The target is a Mov34/MPN/PAD-1 family protein from Microbacterium.

Target sequence: MITEPIVYVSESALERLRVSAAHSHPLETGGILIGVTAGDSPWVTEVRTFDSPGRGPAQFILPRGVTQRAVRDARRADARLGYIGDWHSHPADVPASRTDLLTTRTTSLAMRRSVLLLVARHRGTTYALDMSMARGTRIVPCRMIPTGDLPLPAHQTDTTS

Starting nanobody, numbered sequentially along the chain rather than by an antibody scheme: QVQLVETGGGLVQAGGSLRLSCVASGGTSSIKGMGWFRQAPGKERDFVAGIRLGSGSTYYQDSVKGRFTISRDNAKNTVYLQMNSLKPEDTAVYYCKAVARGRGGGGEHEPVWGRGTLVTVSS

Computed backbone of the complex, before any changes:
Amino acid sequence: MITEPIVYVSESALERLRVSAAHSHPLETGGILIGVTAGDSPWVTEVRTFDSPGRGPAQFILPRGVTQRAVRDARRADARLGYIGDWHSHPADVPASRTDLLTTRTTSLAMRRSVLLLVARHRGTTYALDMSMARGTRIVPCRMIPTGDLPLPAHQTDTTS
Amino acid sequence: QVQLVETGGGLVQAGGSLRLSCVASGGTSSIKGMGWFRQAPGKERDFVAGIRLGSGSTYYQDSVKGRFTISRDNAKNTVYLQMNSLKPEDTAVYYCKAVARGRGGGGEHEPVWGRGTLVTVSS
Repeated sequence: MITEPIVYVSESALERLRVSAAHSHPLETGGILIGVTAGDSPWVTEVRTFDSPGRGPAQFILPRGVTQRAVRDARRADARLGYIGDWHSHPADVPASRTDLLTTRTTSLAMRRSVLLLVARHRGTTYALDMSMARGTRIVPCRMIPTGDLPLPAHQTDTTS
Repeated sequence: QVQLVETGGGLVQAGGSLRLSCVASGGTSSIKGMGWFRQAPGKERDFVAGIRLGSGSTYYQDSVKGRFTISRDNAKNTVYLQMNSLKPEDTAVYYCKAVARGRGGGGEHEPVWGRGTLVTVSS
């Protein structure tokens, strides 16, 4: 018997995700999940949003260009961070499509690691959030646990403007 | 810059109809979708209906399906909301929203809102 994987998600990342989705509604939007993969459970600490239709294997087998730059910038600020999954919104209260799940599986197989998918479904005045994890050919729902922010690494300076 | 002007609000008896219009001007080629939202006194602004301008796909809040229809006139940069079988709970300020490509060149969409038009449905 397999229990649902646990995924930690910073509350600040969840808020930014909801704001980004609401700004685009009724259009879909999306991007990537950045966080820490070390240890037993992934921790989503940042969300990045891209106004591009091209996410997933059909446009490019792996995220490249904009995605790679976003990950490098995150790692430069904190070496613990990396790409851990994708997210997008639905303009209706509809769960991840079969295509969404297949794309996530394909990404996991190509990267040879677990990959998360977060879908934000528009419901009333807010979004219902679903998290799934692909691990090779399997994809299963996750239990999300909200957390505070990841502590800053030593000697990091804050950027203004 | 995109600007939106709503017209067509007013007072109507329950069971009646109204047609709202939203005229977009300015950088309208950047608009990817449009929609209608409403806000009743003391409540949050709710989505009502939306349309994706490329495909023409439409979306409706459950409470208005079958009664309201969103449509567009590409030649006039105008989106309409036909509201039939109006109920007192439809009373609200109705806002037009446009969703445009962001000015920053690769980022998020930018929402633009109109000033709103009041719809009052009396019993």

All structures and binding outcomes here are computational predictions, not measurements.

The G33Y mutant is predicted to bind far more weakly than the starting design. The binder's G33, in CDR1, only grazes target L27, and with tyrosine there the complex can no longer be modelled with confidence. Glycine has no side chain, so a large ring may simply not fit. The starting design remains the reference, the best design so far, on which each new mutant is built.

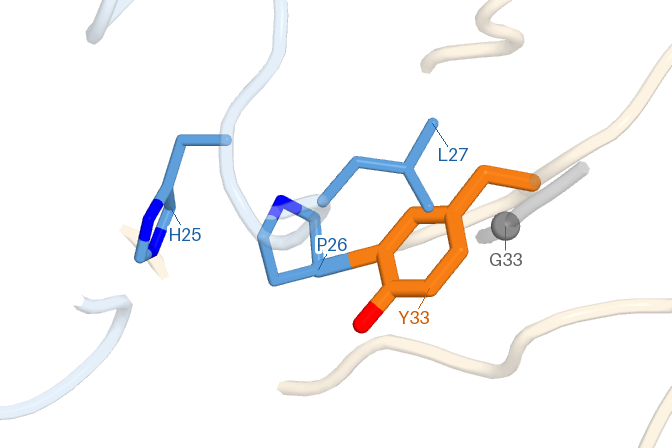
G33Y beside target H25, P26 and L27, with the old side chain in gray, the new one in orange and target residues in blue. Dashes in these pictures mark polar contacts in a single prediction; a bond that most other predictions lack is treated as absent in the text.

V99G is predicted to diminish binding sharply. In the reference, this CDR3 valine rests against target S24 and L27, while the mutant has no reliable placement on the target. Removing the side chain probably leaves a gap beside the leucine and may also loosen the loop. Valine stays.

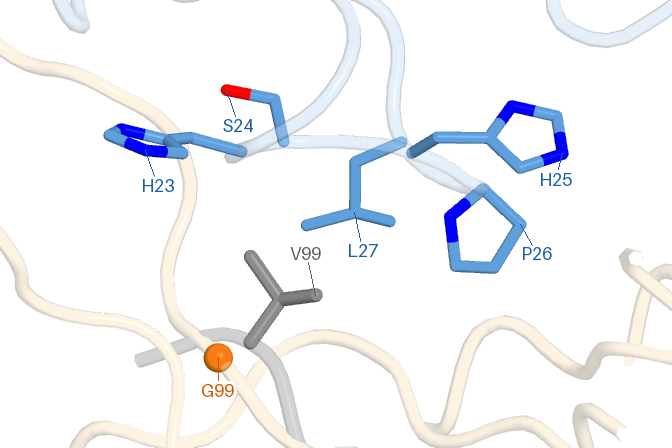
V99G laid onto the reference pose, with target H23 through L27.

With V99S, the nanobody is expected to be a much weaker binder. Serine restores a small side chain at the site facing target S24 and L27, yet the binding mode is again uncertain. Together, the two edits suggest that this position needs nonpolar bulk, which neither glycine nor a small hydroxyl-bearing residue supplies. The edit is dropped.

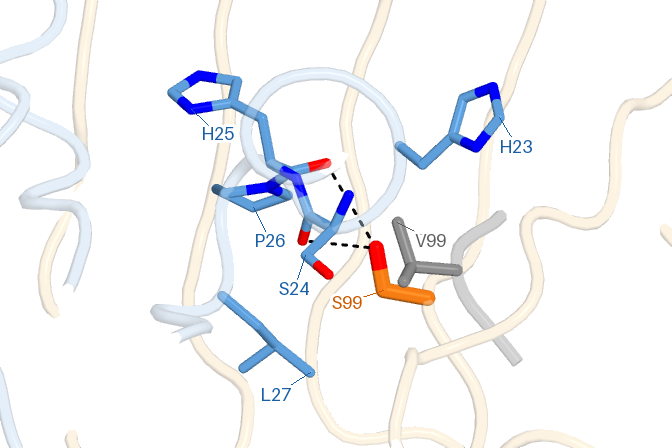
V99S near target H23, S24, H25, P26 and L27.

K32R is predicted to boost binding. The CDR1 lysine lies against target L27, whereas arginine forms a salt bridge with target D51 and touches P53. Both residues are positive, but arginine reaches farther and spreads its charge over a flat group well suited to pairing with a carboxylate. That pairing seems to outweigh the packing that binder H109 loses against target L27 and D51. This mutant becomes the reference.

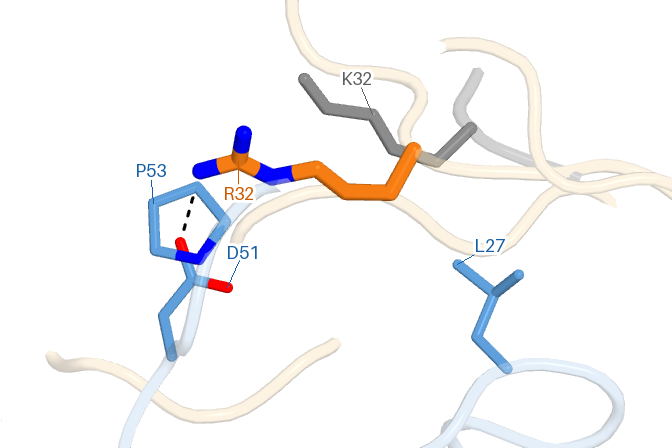
K32R with target L27, D51 and P53.

The H109W mutant is expected to be a far weaker binder. In CDR3, the histidine hydrogen-bonds to target S24 and D51 and also packs against S24. Tryptophan leans on both residues but makes neither hydrogen bond. The likely lesson is that this polar patch needs precisely placed bonding atoms, and a larger ring cannot make up for losing them. Histidine is kept.

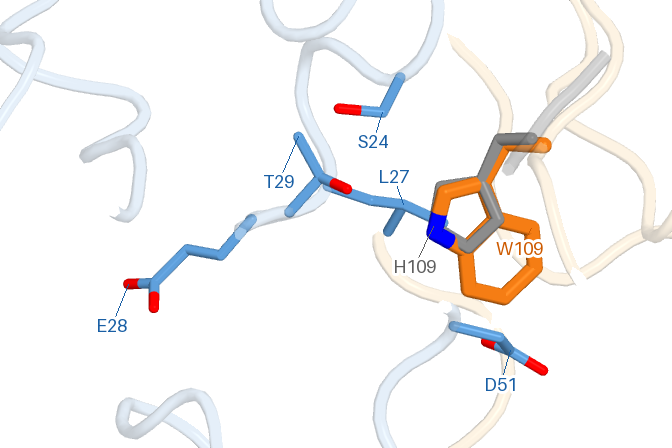
H109W among target S24, L27, E28, T29 and D51.

A large drop in binding is predicted for K97F. This lysine, at the base of CDR3, hydrogen-bonds to the backbone of target A22, H23 and H25, where a helix gives way to a loop. The end of a helix exposes carbonyl oxygens that suit a positively charged amino group. Phenylalanine offers them neither charge nor a donor, which may be why no dependable complex emerges. The reference is unchanged.

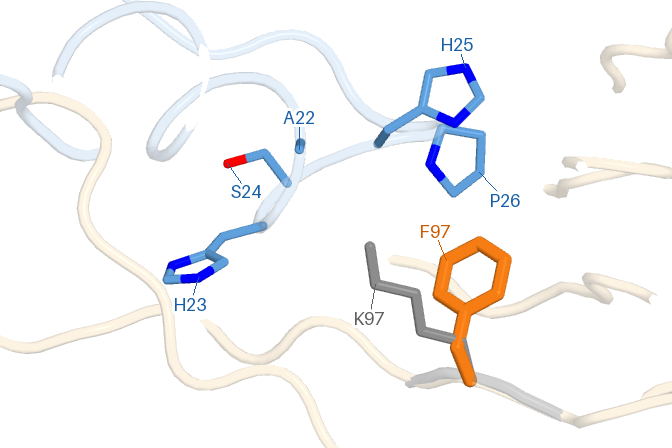
K97F superimposed on the reference pose, with target A22 through P26.

R52V is predicted to boost binding. Both arginine and valine pack against target L27 from CDR2, but valine does so with a short, wholly nonpolar side chain, plausibly a better match for leucine. Elsewhere, binder Y59 gains contact with target A92 and binder H109 recovers its contact with L27, while framework F47 loses touch with target P26. The new reference carries K32R/R52V.

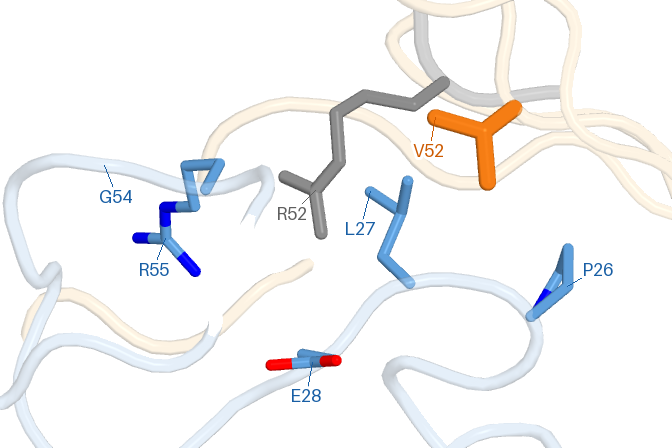
R52V with target P26, L27, E28, G54 and R55.

G105P is predicted to leave binding about the same. Neither glycine nor proline at this CDR3 position makes a lasting contact with the target. The backbone hydrogen bond between binder G107 and target D51 disappears, perhaps because proline reshapes the loop, but at no apparent net cost. The edit is not carried forward.

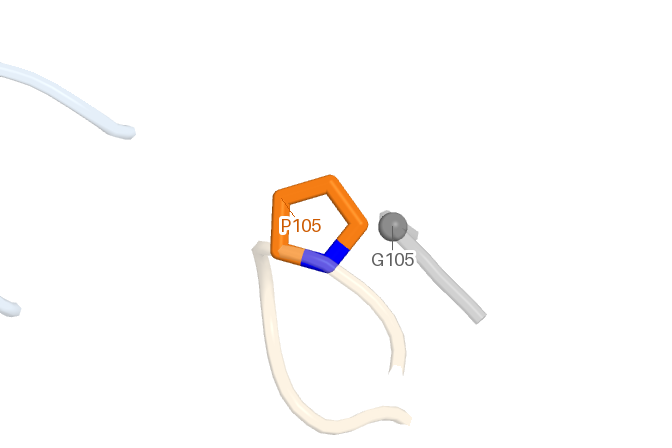
G105P with the old binder laid onto the new pose and no target residue near enough to be drawn.

The G107R mutant is expected to bind about as well as the reference. Position 107, in CDR3, hydrogen-bonds to target D51 backbone to backbone, and arginine preserves that bond without adding a salt bridge. A positive charge near an aspartate seems to bring little unless the side chain actually engages it. Glycine stays.

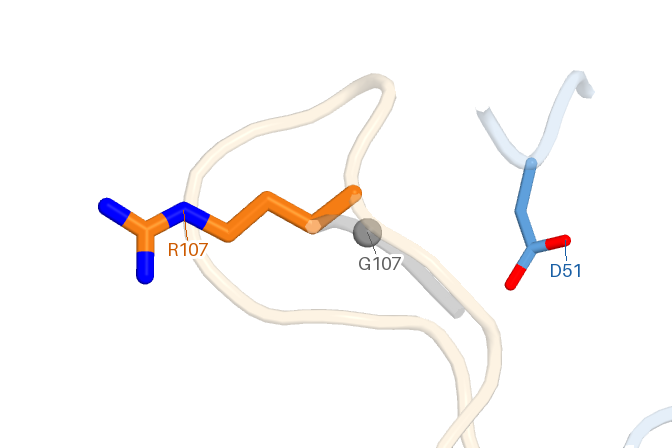
G107R next to target D51.

V52M is predicted to diminish binding greatly. Methionine packs against target L27 just as valine does, so the contacts alone do not explain the result. Since valine also outperforms arginine, one possibility is that a compact side chain suits this CDR2 site better than a long, flexible one, even when the long one is nonpolar. Valine is retained.

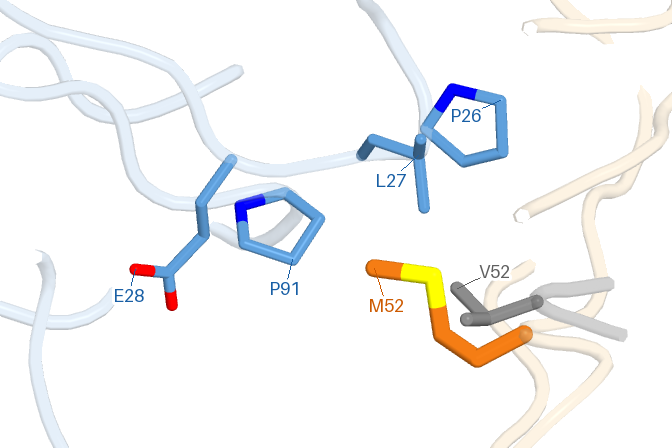
V52M with target P26, L27, E28 and P91.

G33P/G50P/Y59R is expected to be a much weaker binder. In the reference, binder G33 and G50 skim target L27 and P26 respectively, and the CDR2 residue Y59 lies against target P91 and A92. The mutant finds no convincing way to dock. Prolines could distort the backbone where glycines stood, and arginine replaces a ring suited to stacking on proline, but the three effects cannot be separated. None of the edits is kept.

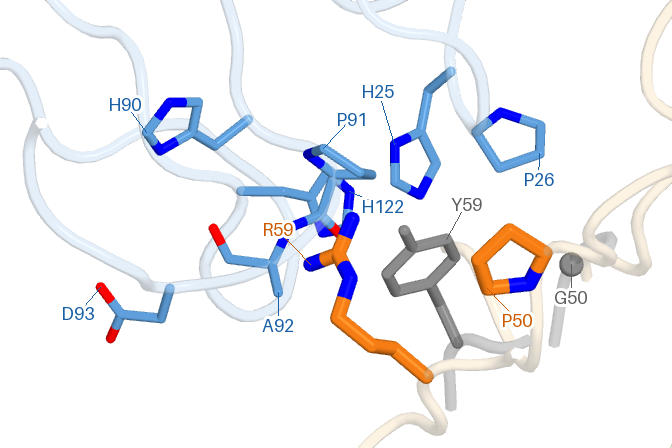
Y59R and G50P laid onto the reference pose, with target H25, P26, H90 through D93 and H122.

G50Y is predicted to diminish binding. Where the CDR2 glycine hardly meets target P26, tyrosine presses on both P26 and L27, and the nanobody shifts its pose. Binder F47 trades target H25 and H122 for P26, binder F37 picks up H25, and binder E44 replaces D46 against target T125. The added bulk appears to push the framework into a less favorable seat, so more local contact need not mean a better interface. The reference stands.

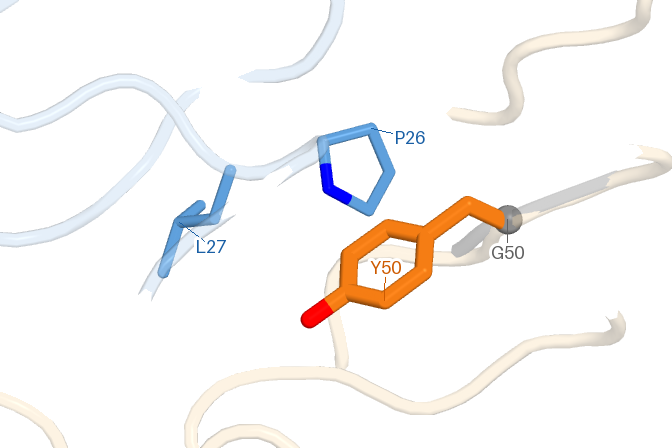
G50Y with target P26 and L27, the old binder laid onto the new pose.

G102S/G104R/P111V, all in CDR3, is expected to be a stronger binder. Position 102, previously without a steady partner, now packs against target D51 and joins it in a backbone hydrogen bond. R104, like the glycine before it, holds no regular contact, and V111 takes over the proline's packing against target H23. Binder H109 gains a backbone hydrogen bond with H23, while binder D46 leaves target T125. Replacing two glycines may also steady the loop, but no single edit can be credited. All three join the reference.

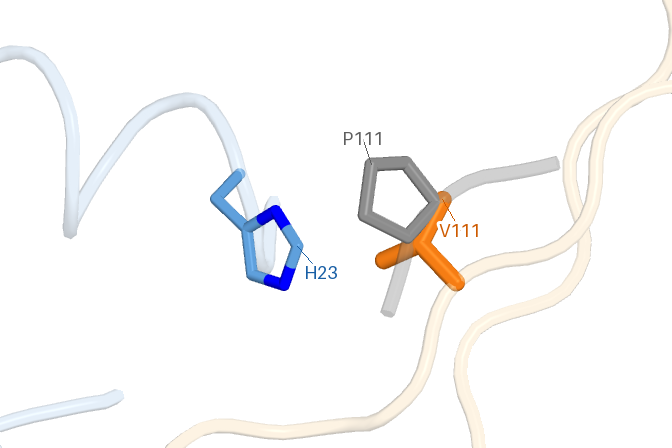
P111V beside target H23.

For R32A/G33Y/M34Y in CDR1, the prediction is much weaker binding. The reference's R32 pairs with target D51 and by now also rests on L27, while binder G33 and M34 only brush L27 and P26. No trustworthy pose is found for the mutant. Alanine cannot form the salt bridge, and G33Y is already damaging alone in the starting design, so there are at least two plausible causes, and the effect of M34Y is unknown. The set is discarded.

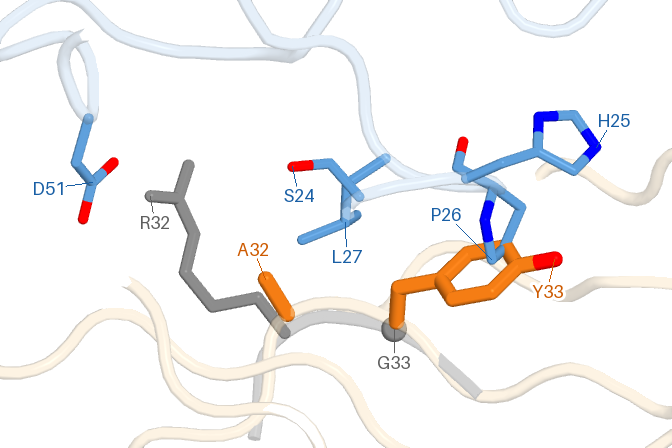
R32A and G33Y overlaid on the reference pose, with target S24 through L27 and D51.

G105P, made on the present reference, is predicted to diminish binding severely. Binder G105 still has no stable target contact, yet with proline the placement of the whole nanobody becomes doubtful. The same edit is neutral before G102S/G104R/P111V, so the revised CDR3 may need a backbone shape at 105 that proline cannot adopt. Tolerance of an edit can depend on its neighbors. Glycine is kept.

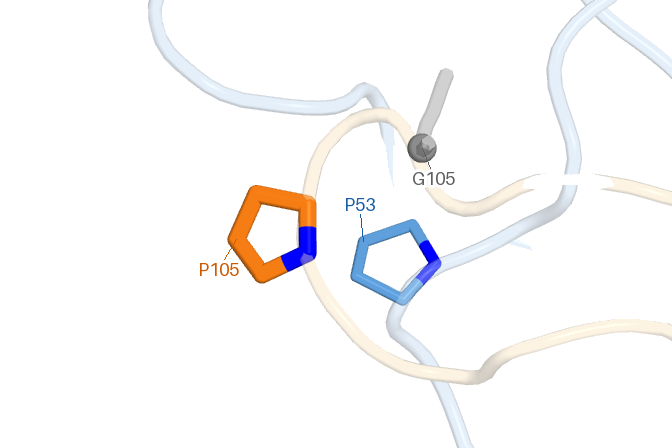
G105P laid onto the reference pose, near target P53.

The R32K/H109Y/V111A mutant is expected to be a far weaker binder. K32 holds neither of the arginine's contacts with target L27 and D51. Y109 gives up the histidine's hydrogen bonds to target H23, S24 and D51 and merely grazes E28 and T29, while A111 no longer reaches H23. The pose shifts, and binder S102 also lets go of D51. The blame cannot be apportioned, though the result agrees with the earlier preferences for arginine at 32 and histidine at 109. The reference is unchanged.

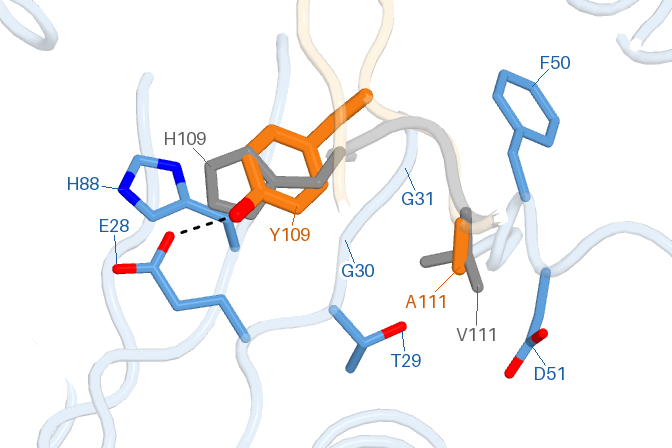
H109Y and V111A with target E28 through G31, F50, D51 and H88, the old binder laid onto the new pose.

R32Y/I51L/Y59P is predicted to diminish binding drastically. The edits remove the charge that pairs with target D51, alter a CDR2 isoleucine that scarcely touches target P26, and take away the ring lying on target P91 and A92. The resulting complex is too uncertain to read contacts from. Losing the salt bridge or the ring could each matter, as could a proline in the binder's strand. None of these edits is adopted.

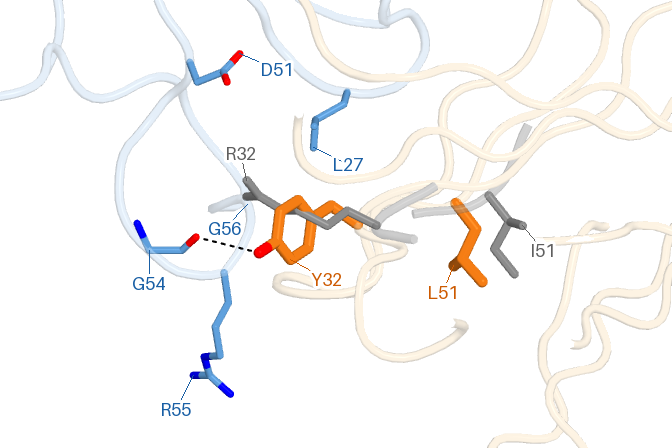
R32Y and I51L with target L27, D51, G54, R55 and G56.

V52N is expected to make a much weaker binder. Valine sits against target L27, and with asparagine the nanobody has no well-defined position on the target. Asparagine is close to valine in size, but its polar amide is a poor partner for leucine. Taken with arginine and methionine, this suggests that position 52 needs to be both compact and nonpolar. Valine stays.

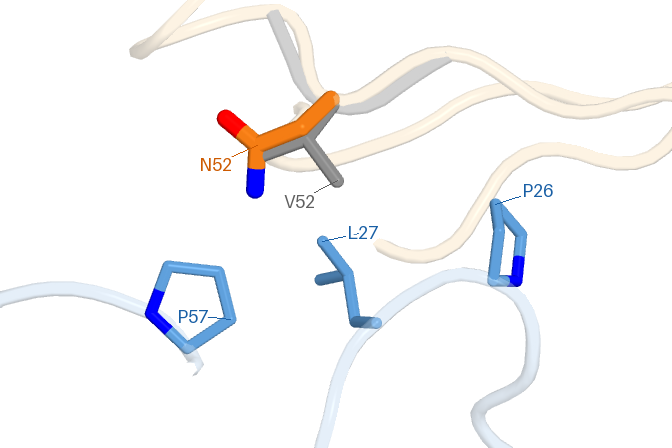
V52N superimposed on the reference pose, with target P26, L27 and P57.

The best design overall carries K32R/R52V/G102S/G104R/P111V. It is predicted to bind far more strongly than the starting nanobody, and its interface is modelled with confidence.

Final sequence: QVQLVETGGGLVQAGGSLRLSCVASGGTSSIRGMGWFRQAPGKERDFVAGIVLGSGSTYYQDSVKGRFTISRDNAKNTVYLQMNSLKPEDTAVYYCKAVARSRRGGGEHEVVWGRGTLVTVSS

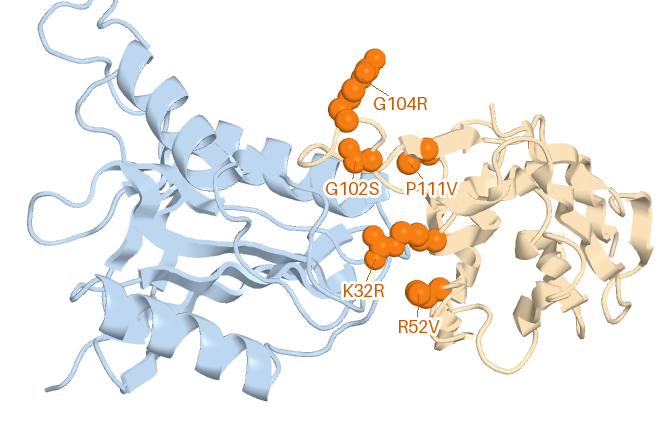
The whole final complex, with the target in pale blue, the binder in pale orange and the side chains that differ from the start as orange spheres.

The predictions favor a binder that grips two neighboring features of this target: the stretch from A22 to L27, where a helix runs into a loop, and the acidic D51. Around target L27, they favor modest nonpolar side chains, with valine at binder positions 52 and 99. The target backbone at A22, H23 and H25 is suited by a positive hydrogen-bond donor, the lysine at 97. For target D51, they favor arginine at 32 to make a salt bridge and histidine at 109 to hydrogen-bond to both D51 and S24, supported by backbone bonds from positions 102 and 107.

Around this core, binder F47 lies on target H25 and H122, Y59 on P91 and A92, and V111 on H23, while binder E108 hydrogen-bonds to target S20 and packs against T49. None of these positions is edited alone, so their side-chain needs are less certain, and S102, R104 and V111 are supported only as a set.

The predictions argue against bulky rings in place of the binder's glycines at 33 and 50, or in place of its hydrogen-bonding residues at 97 and 109. They also disfavor long or polar side chains at 52, glycine or serine at 99, and proline at 105 in the final CDR3. Overall, they favor close nonpolar fit at target L27 and well-placed polar bonds around it over added bulk.